The target was the bacterial chemotaxis protein CheX: MTGHEHDLKTKSPTLQALLRSLSKLRFENISGRTVDLVKDHPNPDDFVYGSHQTVIQIASKDLRITFKSHFTVSNTQTLLKKKLVKGALKPLYDLFMEYSNLVAGGVSQQLHASDIVSGISLPMATSGFDELIASDVLRSTSYFDYWMICGEGFCFTCTAMVDILEGAKVENLTFTNEEETEDGGLEFL

The starting design was an 85-residue minibinder: SEELKRQIDMVETKIDDVKLMISQLKDLIARLQKEIAAIGDPNSPTTKRFRRIIAKARRLIAKYRKELAALQAELKRLKAELAAS

The two are predicted to dock like this:
């Protein structure tokens, strides 16, 4: 039982496409790497989600998006310019928190373009499995998607949980077709 | 010998990841077992759902234990090769 009634694609294919597209584009921008594959739904039994995660929220009156990245040191440390000191997670956490900011900023900009005023939280990093991914206990108004971002020498999982309140206008969302646009004055690094 | 040291570092990092993931899955199982006990009803939909998650976590632990054993054997081989160089 996979909970297809809670699949974000079923509820809002446009929002699902936006989240996946920005997750790829913003990662390519911050890392300088090429993403070779965006895979649908990793098998939950394999738990390719990793042992560490970052979380950020984008929220409006009627819509809340929780975006997470899930990674392991061995699958992602090649992304760092400097050798990681054993046990020192800060450089990886900093990278994925900045990545989360870029994704959330892009999502928020697109929501504002569709007249949905939103804000973003600060990113947080922690360790542990996210049991919500392996659970059927989603709220009736919550929708879920997860995918993998893979390229040469790296692989990690993104997840999105979207709470859509009655009357939210997610079907009215329009997205720019620009692949290398900078989001409205967001500066990093 | 620098290549061997690099390979050893890579394998040790993978071992650390796998050990951590096994520990986290064991913690998940323990939490869900406590929740099942608190419900006290083996036929509730929630209990059945938690048992499915536990079964998936146990299969994944078994998979990671096999991977861990292979990585530990590879580490032993690489360290022996380095010592002989």
């Amino acid at each position: 039982m996979t909970g297809h009634e809670h699949d974000l694609k079923t509820k809002s294919p446009t929002l699902q496409a936006l989240l996946r597209s920005l997750s790829k584009l913003r990662f390519e921008n911050i890392s300088g790497r090429t993403v070779d594959l965006v895979k649908d739904h990793p098998n939950p039994d394999d738990f390719v989600y990793g042992s560490h995660q970052t979380v950020i929220q984008i929220a409006s009156k009627d819509l809340r998006i929780t975006f997470k990245s899930h990674f392991t040191v061995s699958n992602t440390q090649t992304l760092l310019k400097k050798k990681l000191v054993k046990g020192a997670l800060k450089p990886l956490y900093d990278l994925f928190m900045e990545y989360s900011n870029l994704v959330a900023g892009g999502v928020s900009q697109q929501l504002h373009a569709s007249d949905i005023v939103s804000g973003i939280s600060l990113p947080m990093a922690t360790s542990g499995f996210d049991e919500l991914i392996a659970s059927d206990v989603l709220r009736s108004t919550s929708y879920f998607d997860y995918w993998m971002i893979c390229g040469e020498g790296f692989c990690f999982t993104c997840t999105a949980m979207v709470d859509i309140l009655e009357g939210a206008k997610v079907e009215n969302l329009t997205f720019t077709n620009e692949e290398e646009t900078e989001d409205g004055g967001l500066e990093f690094l | 010998s620098e290549e061997l040291k690099r390979q050893i570092d890579m394998v040790e990092t993978k071992i650390d990841d796998v050990k951590l993931m096994i520990s986290q899955l064991k913690d998940l199982i323990a939490r869900l077992q406590k929740e099942i006990a608190a419900i006290g009803d083996p036929n509730s939909p929630t209990t059945k759902r938690f048992r499915r998650i536990i079964a998936k976590a146990r299969r994944l632990i078994a998979k990671y234990r096999k991977e861990l054993a292979a990585l530990q054997a590879e580490l032993k081989r690489l360290k022996a090769e380095l010592a002989a160089s």

The binder's first helix lay across target S51, the T72 to S74 stretch and the loop bearing F129, with salt bridges to target K83, K86 and E131. Its second helix reached target D45, A134 and D136. However plausible, the structures and binding effects described here were computed, not measured. Each trial mutated the incumbent, the best design up to that point.

When D16F, D17E and Q24R were introduced in trial 1, predicted binding declined sharply. In the starting binder, D16 had paired with target K86, D17 had hydrogen-bonded to target V73 and S74, and Q24 to the backbone of target S51. The variant could not be placed reliably, and any of these polar losses might have been responsible.

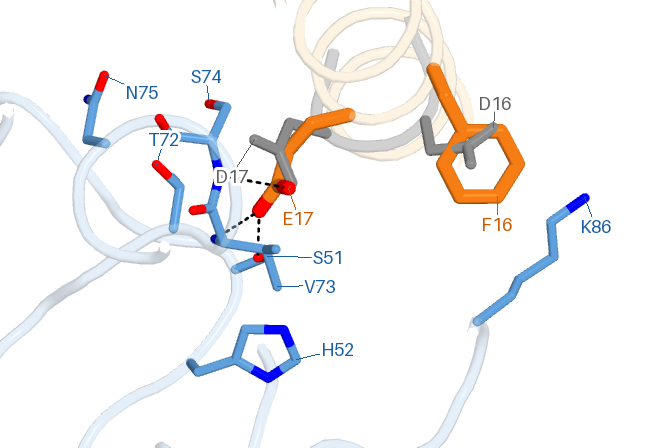
Binder mutations D17E and D16F are shown near target T72 to N75 and K86, with old side chains gray, new ones orange and target residues blue. In every panel, a dashed line is a polar contact in that particular model; the description keeps to bonds found in a majority of the models.

Carrying D17Q alone, the trial 2 binder was predicted to bind far worse than the incumbent. Its position on CheX was uncertain. A short carboxylate is well suited to accepting hydrogen bonds from backbone amides and a serine hydroxyl, as at target V73 and S74, and the longer, neutral glutamine probably could not reproduce that fit.

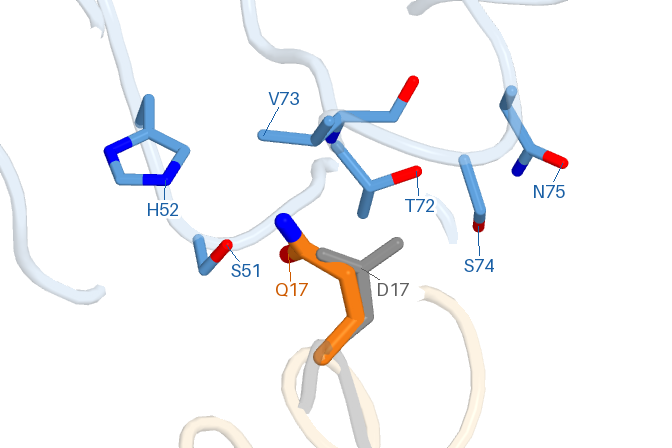
Binder mutation D17Q is overlaid on the earlier pose, beside target S51, H52 and T72 to N75.

In trial 3, the I8V variant's modelled grip was tighter than before, and it became the incumbent. Neither side chain at this first-helix position made lasting contact with CheX, so the contacts did not explain the gain.

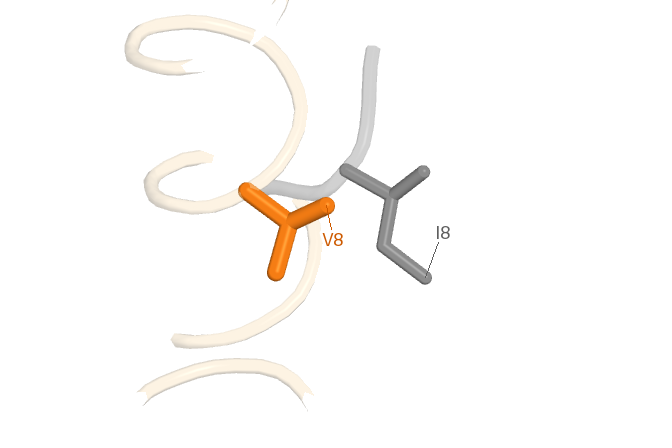
Binder mutation I8V is shown with no target residue close enough to draw.

When L20Y, L25M and I53L were introduced in trial 4, predicted binding declined. Binder Y20 reached beyond target S51 to H52 and S127, and M25 added target V48 to F129, while position 53 left target S135 and only grazed I133. Binder Q24 lost its hold on target S51, and R52 its salt bridge to target D136. Those losses may have outweighed the wider packing.

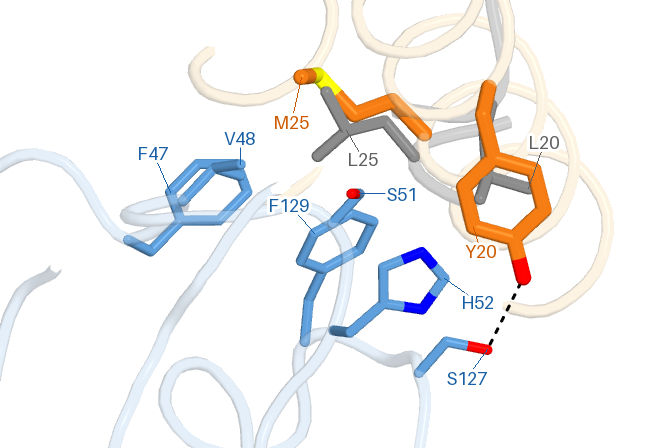
Binder mutations L20Y and L25M are shown with target V48, S51, H52, S127 and F129.

Carrying D16Y, D17N and Y64I, the trial 5 binder was expected to bind far worse than the incumbent. No dependable model of the complex emerged. Binder Y64 had merely brushed target Y49, so the likelier cause was removal of the acids facing target K86 and S74.

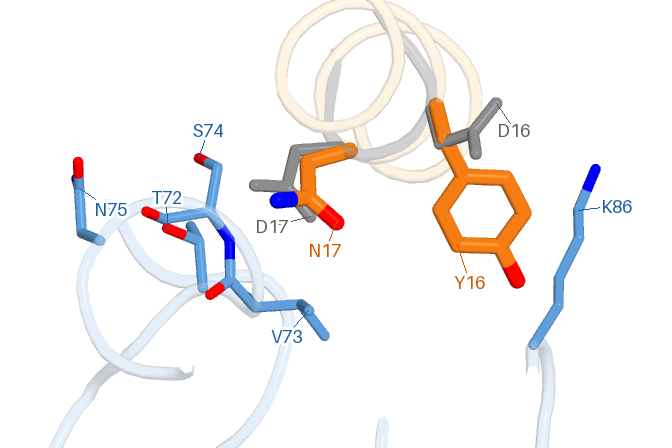
Binder mutations D17N and D16Y are overlaid on the earlier pose, near target T72 to N75 and K86.

In trial 6, the computed grip of the F50Y, A62V and E67Q variant was about as tight as before, and the incumbent stayed. These second-helix positions had no persistent target contact before or after, which probably explained their tolerance.

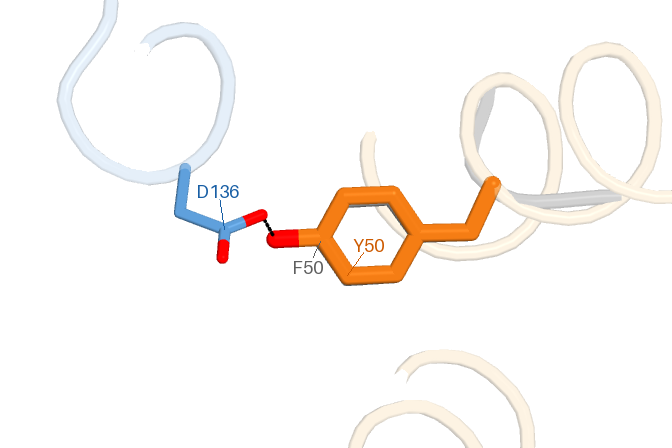
Binder mutation F50Y is shown near target D136, with the old binder overlaid on the new pose.

When D9W, L25F and R31Y were introduced in trial 7, predicted binding improved, and all three were kept. Binder W9 traded a salt bridge with target K83 for packing against Q77 and K83. Binder F25 touched target Y49, F129 and I133, where leucine had met only F129, and Y31 gave up the salt bridge to target E131. The pose shifted, bringing binder L28 and K56 against target I133 and binder D17 against target V73. An aromatic ring plausibly suited the hydrophobic patch around F129, but no mutation was tested alone.

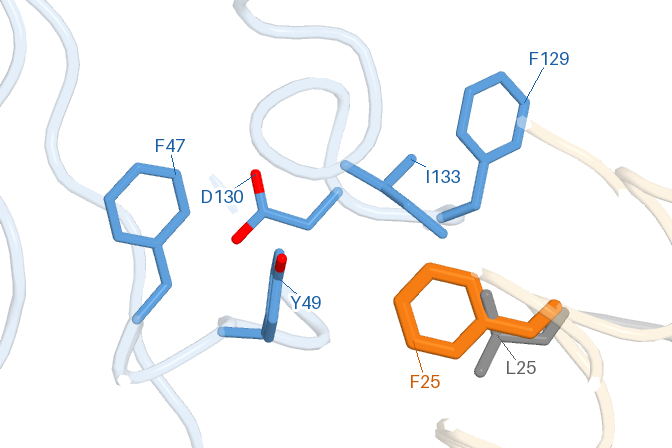
Binder mutation L25F is shown among target F47, Y49, F129, D130 and I133.

Carrying Q24D, K56M and L60I, the trial 8 binder was predicted to bind worse than the incumbent. The shorter binder D24 still hydrogen-bonded to target S51 but lacked glutamine's bonds to its backbone and to S127. Binder positions 56 and 60 both let go of target Y49 and I133, with M56 meeting target M1 instead, and binder D17 and M21 lost some packing. New contacts elsewhere apparently did not compensate.

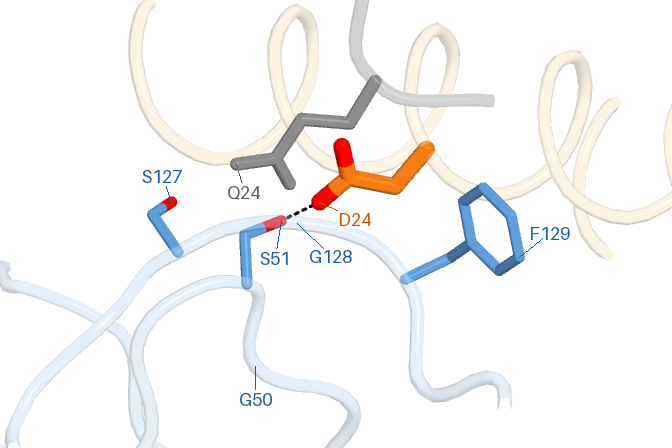
Binder mutation Q24D is shown with target G50, S51 and S127 to F129.

In trial 9, the modelled grip of the L20S, L28V and R52T variant was much looser than before. Binder S20 scarcely reached target S51, V28 kept target F129 but lost I133, and T52 dropped a marginal contact with target D136. Binder Q24 also lost its bond to target S127, although K56 gained one to the target I133 backbone. Shortening both leucines may have left the interface underfilled.

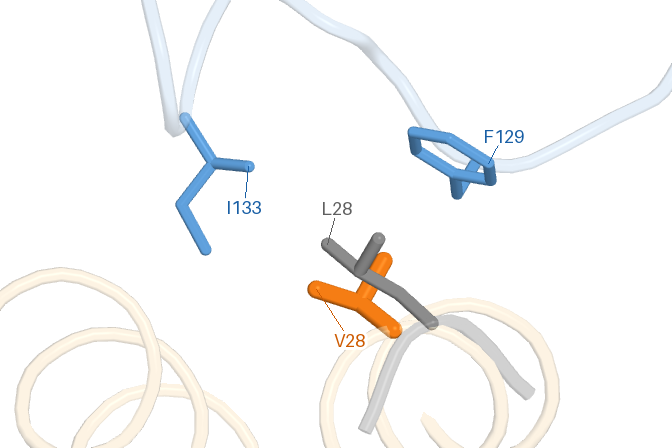
Binder mutation L28V is shown beside target F129 and I133.

When D17E, K56V and L60G were introduced in trial 10, predicted binding fell steeply. The variant had no trustworthy placement. Glutamate kept the charge of binder D17 but may have been too long for the site at target V73 and S74. The other mutations removed side chains that had engaged target Y49 and I133, so the cause remained open.

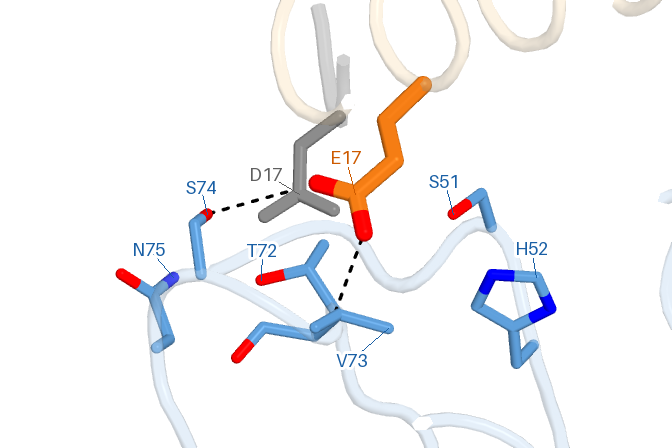
Binder mutation D17E is shown with target S51, H52 and T72 to N75.

Carrying R6E, F50Y and K56D, the trial 11 binder was expected to bind better than the incumbent, and replaced it. Binder E6 formed a salt bridge with target K83, where arginine had made no lasting contact, and position 50 stayed off the interface. Binder D56 still rested on target I133 but lost the hydrogen bond to Y49, and binder L28 slipped off I133. Giving K83 an acidic partner again was a plausible source of the gain, though it was not isolated.

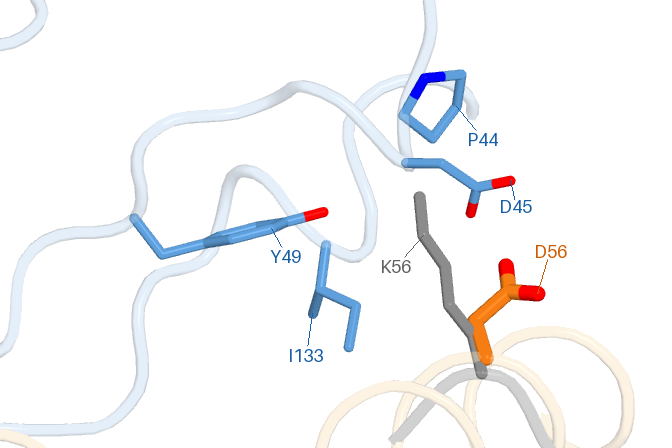
Binder mutation K56D is shown with target P44, D45, Y49 and I133.

In trial 12, the K5R variant's computed grip was essentially unchanged, and the mutation was not kept. This first-helix swap preserved the charge, and neither residue engaged CheX. A new contact between binder M10 and target S74 brought no evident benefit.

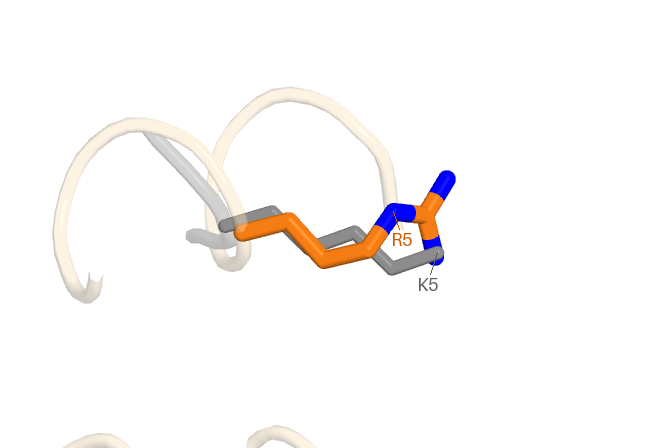
Binder mutation K5R is shown with no target residue in drawing range.

When V11A, I15V and K48Q were introduced in trial 13, predicted binding held steady, and the incumbent remained. None of these positions consistently touched CheX in either form. Binder W9 gained target L84 and M10 gained target S74, perhaps offsetting the lost salt bridge between binder R52 and target D136.

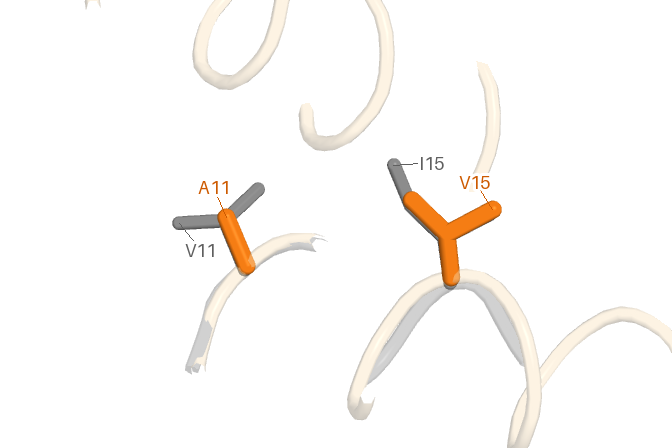
Binder mutations V11A and I15V are shown with no target residue near enough to include.

Carrying K14M, D17N and F25V, the trial 14 binder was predicted to bind far worse than the incumbent. Its new contacts could not be established. Binder K14 had leaned on target S74, D17 had hydrogen-bonded there, and F25 had covered target Y49, F129 and I133. Neutralizing the aspartate and removing the ring could each have hurt.

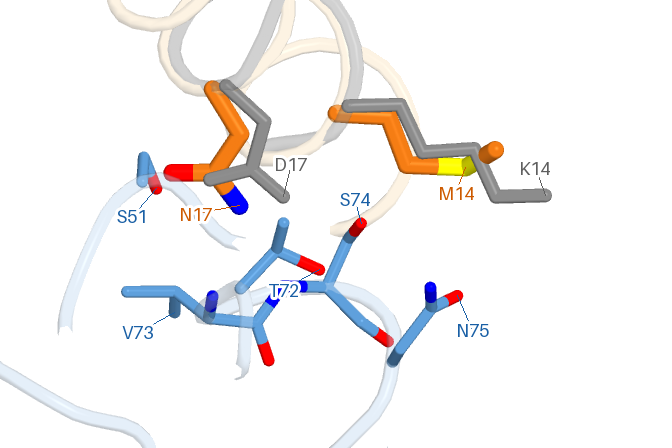
Binder mutations D17N and K14M are overlaid on the earlier pose, near target S51 and T72 to N75.

In trial 15, the modelled grip of the E6S, M21F and I53T variant was much looser than before. Binder S6 lost the salt bridge to target K83, F21 added target T72 to methionine's contacts with Y49, G50 and S51, and T53 still met target A134. The missing charge or a crowded ring might have contributed, but the contacts did not clearly account for so large a drop.

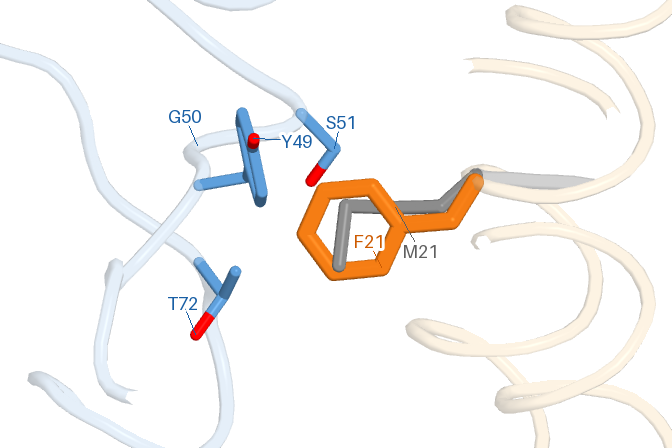
Binder mutation M21F is shown with target Y49, G50, S51 and T72.

The best design overall came from trial 11. It carried R6E, I8V, D9W, L25F, R31Y, F50Y and K56D, had a confidently modelled interface, and was predicted to bind far better than the start.

Its sequence was: SEELKEQVWMVETKIDDVKLMISQFKDLIAYLQKEIAAIGDPNSPTTKRYRRIIADARRLIAKYRKELAALQAELKRLKAELAAS

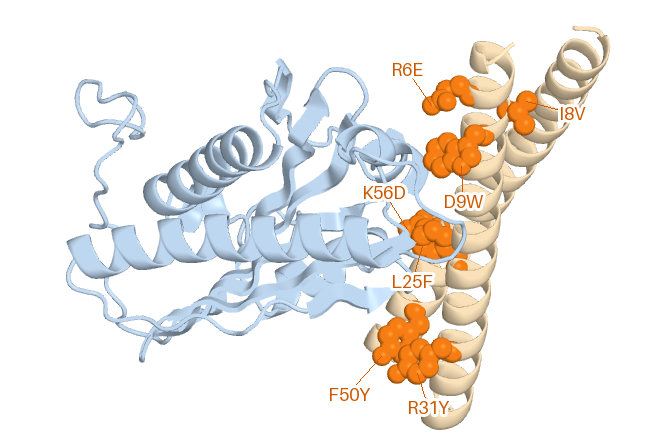
The whole final complex is shown with the target pale blue, the binder pale orange and side chains that differ from the start as orange spheres.

Above all, the predictions favored aspartate at binder position 17, hydrogen-bonded to target V73 and S74. Every variant with glutamate, asparagine or glutamine there fared far worse, although only glutamine was tested alone. Combined mutations suggested further preferences: glutamine at binder 24 to reach target S51 and S127, an aromatic ring at 25 for target Y49, F129 and I133, and sizeable nonpolar side chains such as binder L20, M21, L28, I53 and L60. Toward target K83 and K86, the favored design placed acids at binder 6 and 16, with tryptophan at 9 lying against K83. The changes to avoid, on these predictions, were replacing binder D17, shrinking the interface leucines, and adding bulk at the expense of hydrogen bonds to the target's backbone.